Mutating a nanobody against a glutaredoxin domain

The starting design is a 125-residue nanobody that lies along a helix of its target, a eukaryotic glutaredoxin domain-containing protein. All structures and outcomes here are computed predictions, not experimental measurements.

Target sequence: MGITASRSSGPRATMALSKAQAIVDANPVAIFSKTYCPYCTRVKKLFSQLGAKAKVVELDTEEDGDEIQNALAQMTGQRTVPNVFIGGKSIGGSDSTSALHSQGKLVPQLQAVKAL

Starting nanobody: QVQLVESGGGSVQAGGSLRLSCAASGKDFSILIMGWFRQAPGKEREGVAALDTKTGSTYYADSVKGRFTVSLDNAKNTVYLQMNSLKPEDTALYYCAALAASRGSLNIFDVNIYWGQGTQVTVSA

The predicted pose of the binder on its target:
Amino acid sequence: MGITASRSSGPRATMALSKAQAIVDANPVAIFSKTYCPYCTRVKKLFSQLGAKAKVVELDTEEDGDEIQNALAQMTGQRTVPNVFIGGKSIGGSDSTSALHSQGKLVPQLQAVKAL
Amino acid sequence: QVQLVESGGGSVQAGGSLRLSCAASGKDFSILIMGWFRQAPGKEREGVAALDTKTGSTYYADSVKGRFTVSLDNAKNTVYLQMNSLKPEDTALYYCAALAASRGSLNIFDVNIYWGQGTQVTVSA
Repeated sequence: MGITASRSSGPRATMALSKAQAIVDANPVAIFSKTYCPYCTRVKKLFSQLGAKAKVVELDTEEDGDEIQNALAQMTGQRTVPNVFIGGKSIGGSDSTSALHSQGKLVPQLQAVKAL
Repeated sequence: QVQLVESGGGSVQAGGSLRLSCAASGKDFSILIMGWFRQAPGKEREGVAALDTKTGSTYYADSVKGRFTVSLDNAKNTVYLQMNSLKPEDTALYYCAALAASRGSLNIFDVNIYWGQGTQVTVSA
């Protein structure tokens, strides 16, 4: 191990992790996205079509987007977007979200957190 | 909508001490983290210290551990940085930063980082 030559300082990384965590804790649904990503667009459309309230964070337009993306990878093991949270819990990306919906499990989860 | 006002910067000889203050003000926000960053000429801005306002947990850059202490006065929404055993390498513009949440439209919460204007710290050999 021992490869730390370009890691962020503790306070900087802590700030980004706390920001990501605060967003997911404060919002019944949080979607971390990039504006140019087709899978992200698909997920946002699904939630919009269901009438669900969602906080969308477009990482490509955020000044600290890279740090947030690294924090999300640390939190969930998933580096890719979209990265979807319901009730503070990671449900994965586009495929996982679509699978939950087709199984009839997405709407009940949204109702439980009052996003519907 | 969050304003941060730093004070306490100045010049000191190596081995000396300084205490920085940062007062946060504004309406309809909740401060989650307060912290200090610094930028020396020709270098990138780096994190120095941070404090979680809910848990009281503190985080420090390795280069300042044991020398710097971050603390918070909740009643005044003011964070402090006590800097002891100062070295010339600590010379930098020090910025206060706050991670704050506010209610957005449709009961969606925004979480952003706000920055102060910076206060200069100069440590001479």

Numbering runs sequentially along each chain, not by an antibody scheme, and mutations always refer to the binder.

Near the start of the target helix, binder A50 and Y59 in CDR2 meet target P11 and T14, respectively. Framework F37 covers target R12 and M15, and I33 in CDR1 covers M15 and S18. CDR3 supplies the rest: L99 lies against target S18 and K19, I113 against M15, and V111 against K19, A22 and I23. Binder F109 rests on target A26 and makes a backbone hydrogen bond to N27. On a neighboring strand, target K55 touches binder I108 and forms a salt bridge with binder D110. Each design is made from, and compared with, the best so far, called the incumbent.

In this binder, D52I/I108S/F109L/I113T reduces predicted binding. Position 52 has no steady contact before or after. S108 gives up target K55, L109 keeps A26 but loses the hydrogen bond to N27, and T113 only grazes M15 and K19. Thinner nonpolar contact is a plausible cause, though no single mutation can be blamed.

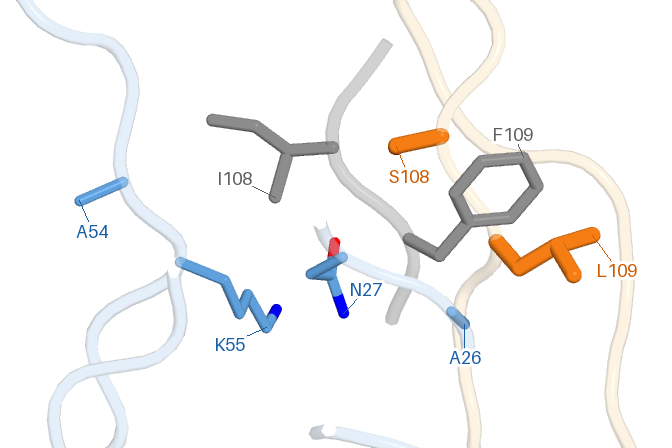
F109L and I108S near target A26, N27, A54 and K55, with old side chains gray, new ones orange and target residues blue. In every panel, a dashed line is a polar contact in that particular model; only those that persist from model to model count as bonds in the text.

L32V/Y59E/D110L/I113L is a large loss for predicted binding. No reliable pose emerges, so the new contacts are unknown. Leucine cannot reproduce the salt bridge from D110 to target K55, and glutamate puts a charge where a ring met T14. Either could contribute.

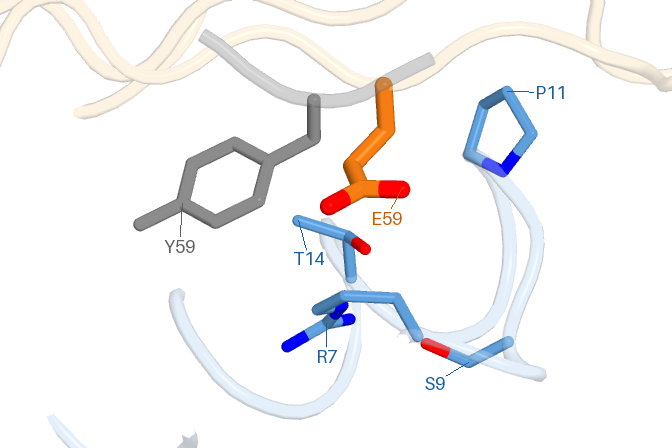
Y59E near target R7, S9, P11 and T14.

Against the target, L99I/V111H/N112D/I113V is a steep predicted regression from the incumbent. The binder can no longer be placed with confidence. L99, V111 and I113 together cover the helix from target M15 to I23, and reshaping them all at once may spoil that fit.

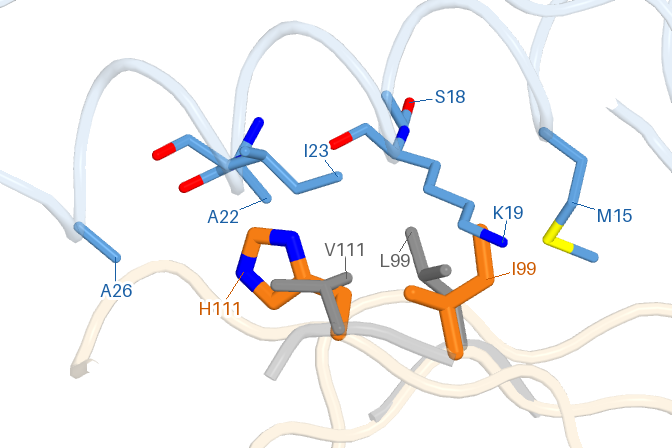
V111H and L99I laid onto the earlier pose, beside target M15, S18, K19, A22, I23 and A26.

For L99I/F109L/D110Y/V111P, the prediction is much worse. The pose is again uncertain. The design removes the charge facing target K55 and puts proline, which restricts the backbone, where valine met K19, A22 and I23.

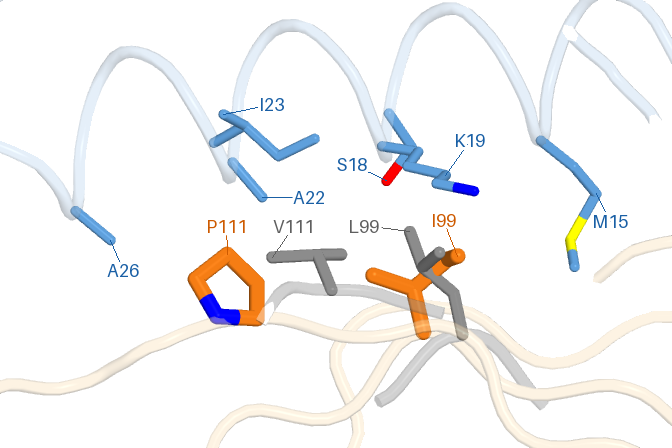
V111P and L99I near target M15, S18, K19, A22, I23 and A26.

Y59Q does not appreciably alter predicted binding. Glutamine keeps the contact with target T14 and adds a hydrogen bond to the backbone of S9. The ring appears dispensable, and the extra bond brings no clear benefit, perhaps because water competes for it. The incumbent keeps Y59.

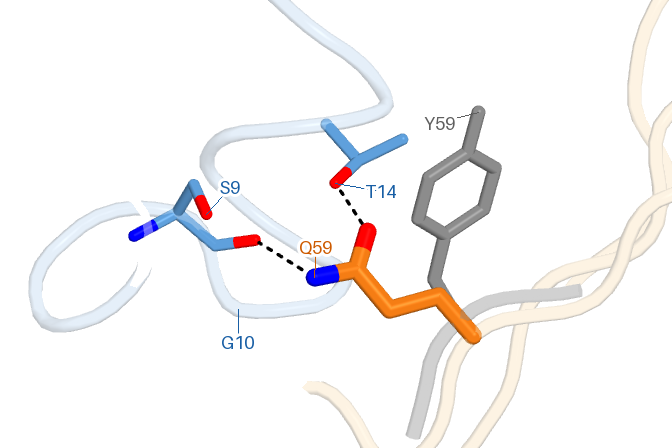
Y59Q beside target S9, G10 and T14.

D110Y amounts to a heavy loss for modelled binding. No dependable pose remains. Because the mutation stands alone, the loss belongs to position 110, where neutral tyrosine replaces the aspartate paired with target K55. The charge pair probably helps to hold this particular sequence in place.

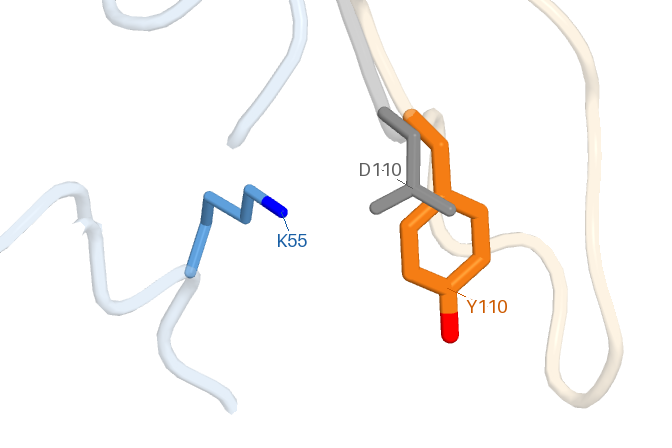
D110Y laid onto the earlier pose, beside target K55.

Relative to the incumbent, L32V/I33K/Y59T/V111D is a major predicted regression. Its placement is unresolved. Charges now replace the nonpolar residues that met target M15 and S18, and K19, A22 and I23. Burying a charge is costly, which may outweigh any attraction between binder D111 and target K19.

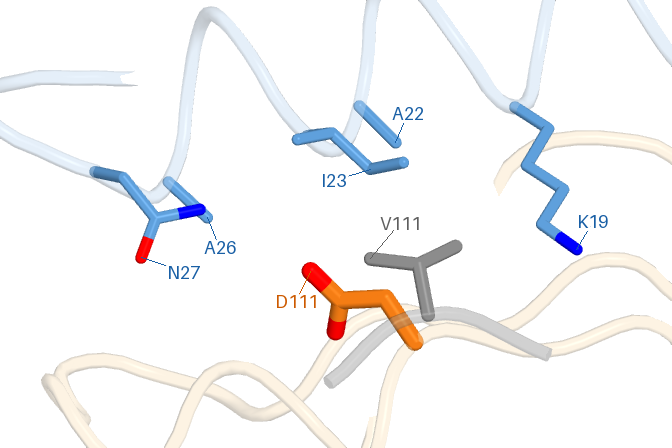
V111D near target K19, A22, I23, A26 and N27.

For I31V/D52E/L106D/N107G, the prediction is better. Position 31 still has no steady contact, E52 now brushes target T14 and S18, and G107 gives up a faint touch on N27. Where L106 grazed target K53, D106 makes a backbone hydrogen bond to it, and binder I33 gains contact with T14. An acid suits the neighborhood of a lysine and glycine may let CDR3 settle, but the credit cannot be divided. This design becomes the incumbent.

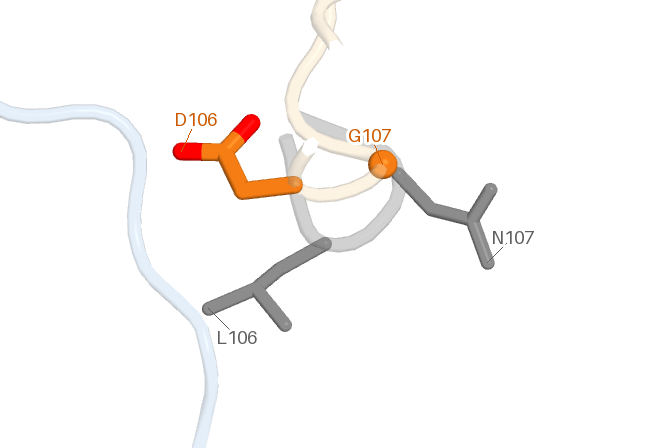
L106D and N107G, with no target residue close enough to be drawn.

In the new incumbent, L99M/I108D/F109H/V111Y sharply reduces predicted binding. No trustworthy pose is found. The old side chains all made nonpolar contacts, so the added polarity may matter, as may the bulk of tyrosine against target A22 and I23.

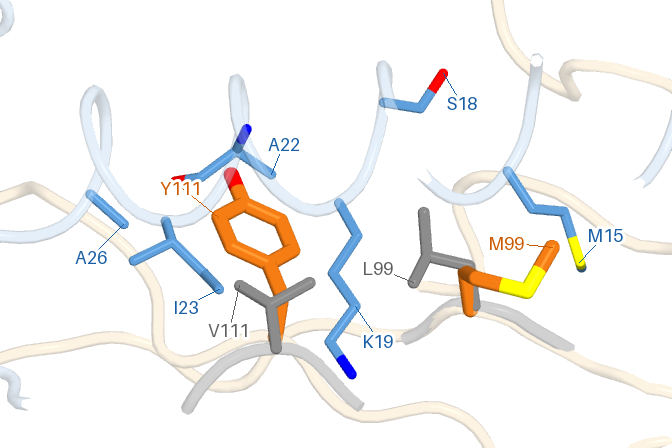
V111Y and L99M laid onto the earlier pose, beside target M15, S18, K19, A22, I23 and A26.

L32I/I108V/F109W/I113L is a loss for expected binding. Yet V108 still meets target K55, W109 keeps A26 and the bond to N27, L113 keeps M15, and I32 sits more firmly against A22. The contacts do not explain the decline.

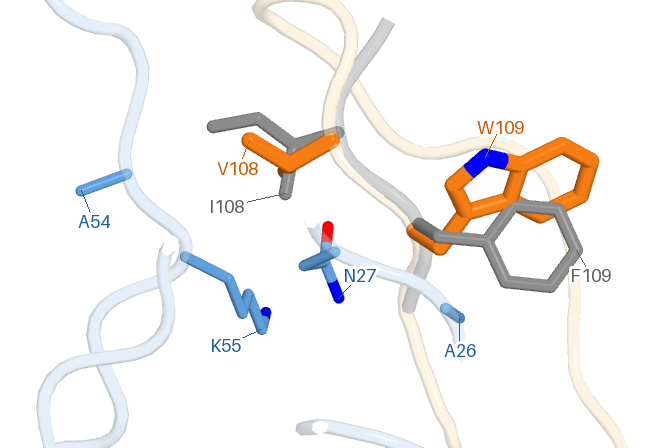
F109W and I108V near target A26, N27, A54 and K55.

I33R/Y59R/L99I/D110G marks a severe predicted regression from the incumbent. The complex has no well-defined pose. Glycine removes the salt bridge to target K55, while the arginines bring positive charge toward a helix that already carries R12 and K19.

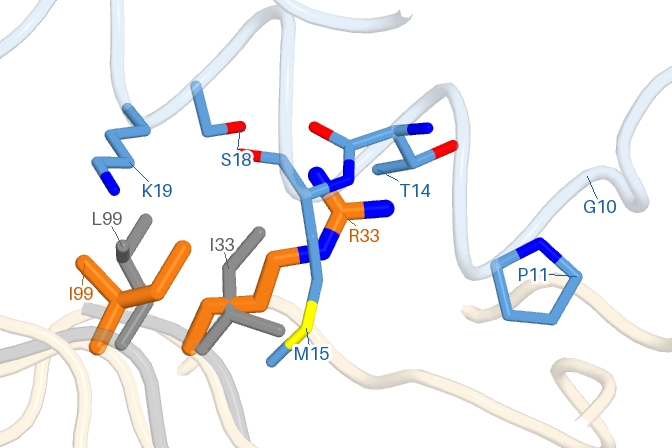
I33R and L99I laid onto the earlier pose, beside target P11, T14, M15, S18 and K19.

For I113T, the computed result is far worse. Isoleucine sat against target M15, whereas threonine only skims M15, K19 and D64. Both side chains are β-branched, so this single mutation suggests that the methionine needs a larger, more hydrophobic partner here.

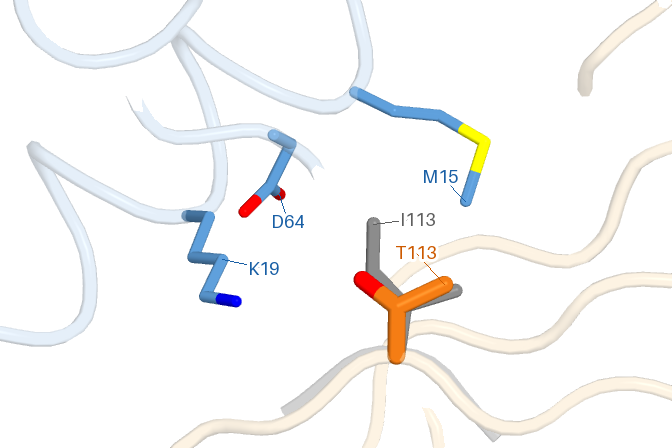
I113T beside target M15, K19 and D64.

In this binder, Y59F/I108L/D110Y/I113S lowers predicted binding. F59 keeps target T14 but loses P11, and S113 leaves M15. L108 spreads across target K53, A54 and K55, while Y110 lies against K55 in place of the salt bridge. A pose can therefore survive D110Y in another setting. The decline is milder than with I113T alone, so other mutations may partly compensate.

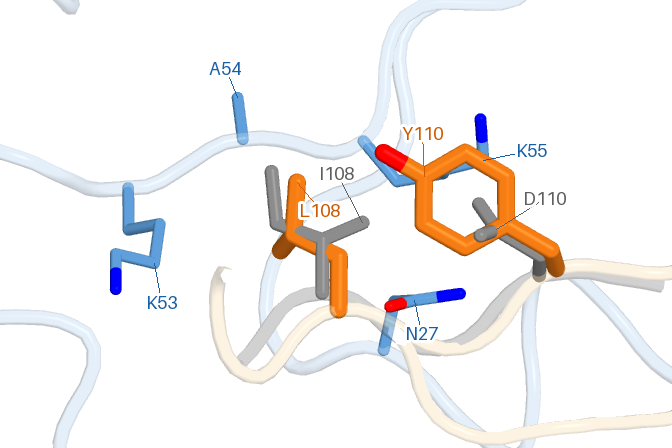
I108L and D110Y near target N27, K53, A54 and K55.

I33V is a non-event for predicted binding. The shorter valine loses target T14 and S18 but retains M15, which suggests that the lost contacts contribute little. I33 stays.

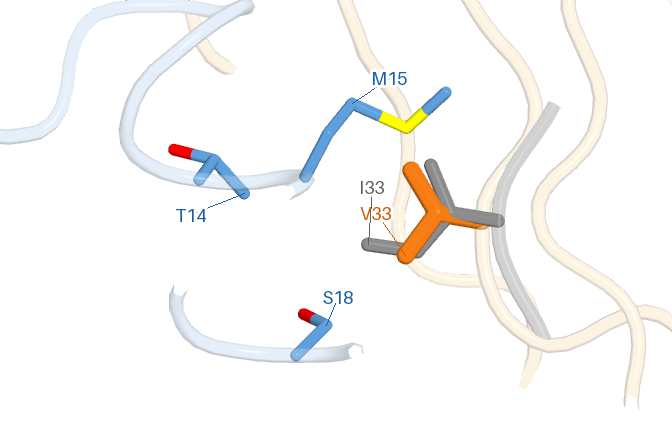
I33V beside target T14, M15 and S18.

Against the target, A50P/A98L/L99E/F109L is a deep predicted regression from the incumbent. No convincing pose results. Glutamate replaces the leucine covering target S18 and K19, leucine adds bulk near M15, and proline may distort the binder where it meets P11. Their effects cannot be separated.

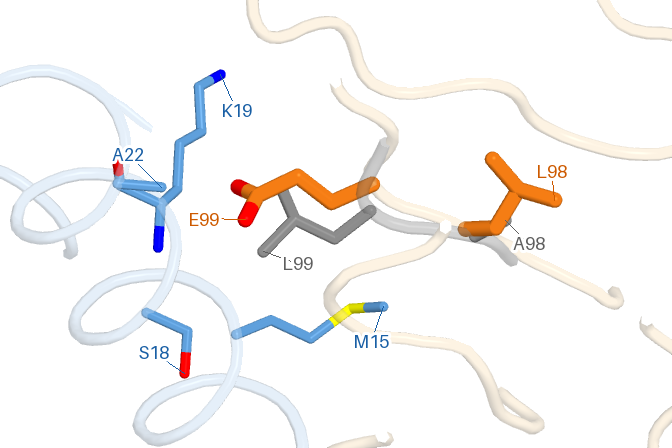
L99E and A98L laid onto the earlier pose, beside target M15, S18, K19 and A22.

For I33F/F109T/D110Y/V111A, the prediction is about the same. F33 covers target T14, M15 and S18, and T109 preserves both the A26 contact and the backbone bond to N27. A111 retains only I23, and Y110 hardly reaches K55. The salt bridge is thus not required in every sequence, although the contacts do not show what offsets its loss. The incumbent stands.

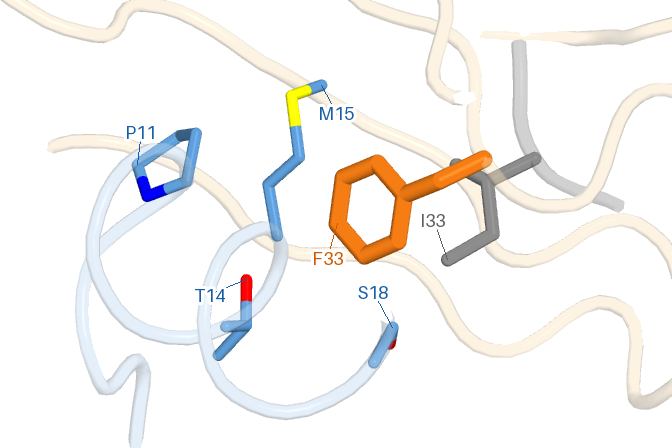
I33F beside target P11, T14, M15 and S18.

I33L/A97W/D110E/N112Q greatly reduces modelled binding. E110 keeps the salt bridge to target K55, and W97 touches M15 as alanine did, but L33 and Q112 have no steady contact. The bulky tryptophan may push the helix away from position 33. Keeping the charge pair is evidently not enough.

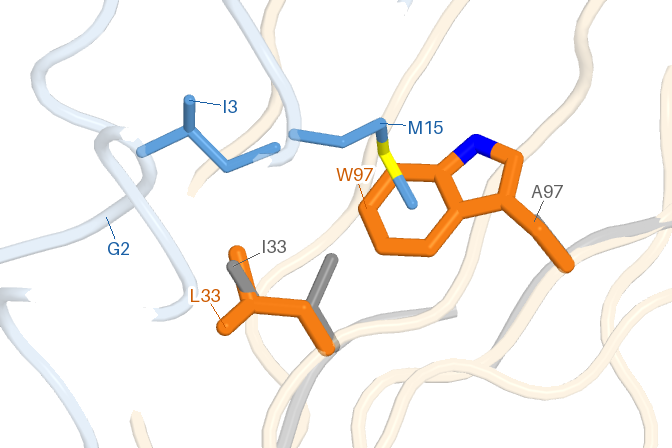
I33L and A97W, with the old binder laid onto the new pose, near target G2, I3 and M15.

A101V is a gain for predicted binding. Neither residue at this CDR3 position makes steady contact with the target. Elsewhere, binder I108 gains target A54 and binder I113 gains K19, while binder I33 loses T14. The effect is presumably indirect, with valine favoring a loop shape that fits better. The mutation is kept.

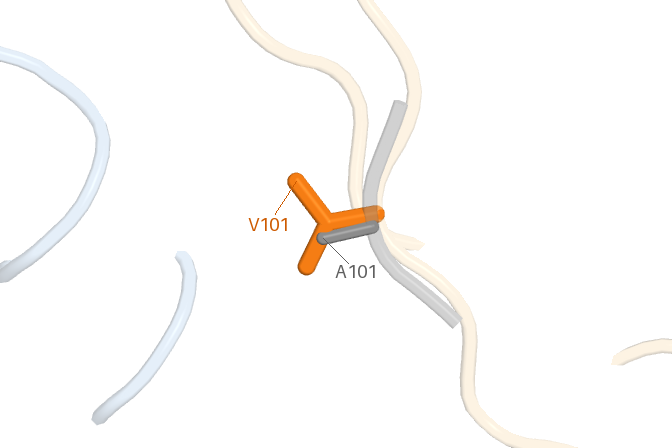
A101V, with no target residue close enough to be drawn.

The best design overall is therefore I31V/D52E/A101V/L106D/N107G. Its modelled interface is confident, and it is predicted to bind far better than the start.

Final nanobody: QVQLVESGGGSVQAGGSLRLSCAASGKDFSVLIMGWFRQAPGKEREGVAALETKTGSTYYADSVKGRFTVSLDNAKNTVYLQMNSLKPEDTALYYCAALAVSRGSDGIFDVNIYWGQGTQVTVSA

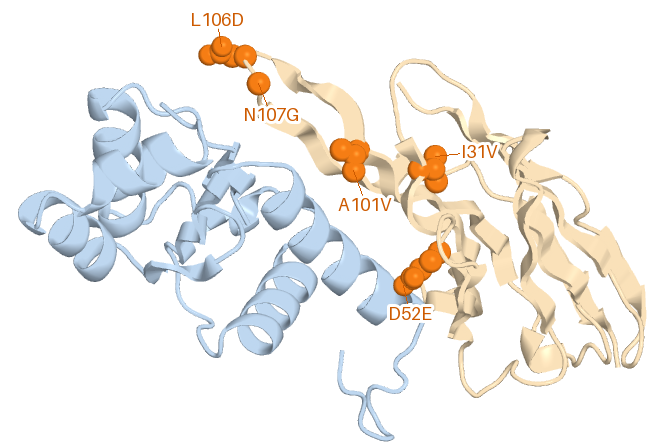
The final complex, with the target pale blue, the binder pale orange and side chains that differ from the start as orange spheres.

For this target, the predictions favor a nonpolar surface along the helix. Target M15 is met by binder I33, F37 and I113, with framework R45 making a backbone hydrogen bond to R12 nearby. Position 113 prefers isoleucine to a small polar residue, while position 33 accepts valine and, in one combination, phenylalanine. Binder L99 and V111 cover the stretch from target S18 to I23. Position 109 tolerates a change of size in a design that preserves its backbone bond to target N27, and position 59 accepts glutamine against T14.

At target K53 to K55, the favored arrangement is hydrophobic I108 flanked by acidic D106 and D110, with D110 best retained unless other changes compensate. Charges at binder positions 33, 99 or 111, and bulk at 97, 98 or 111, are best avoided, although that evidence comes only from combined mutations. The predicted gains come from leaving the main contact residues intact and adjusting positions around them, including V101, which has no steady contact with the target at all.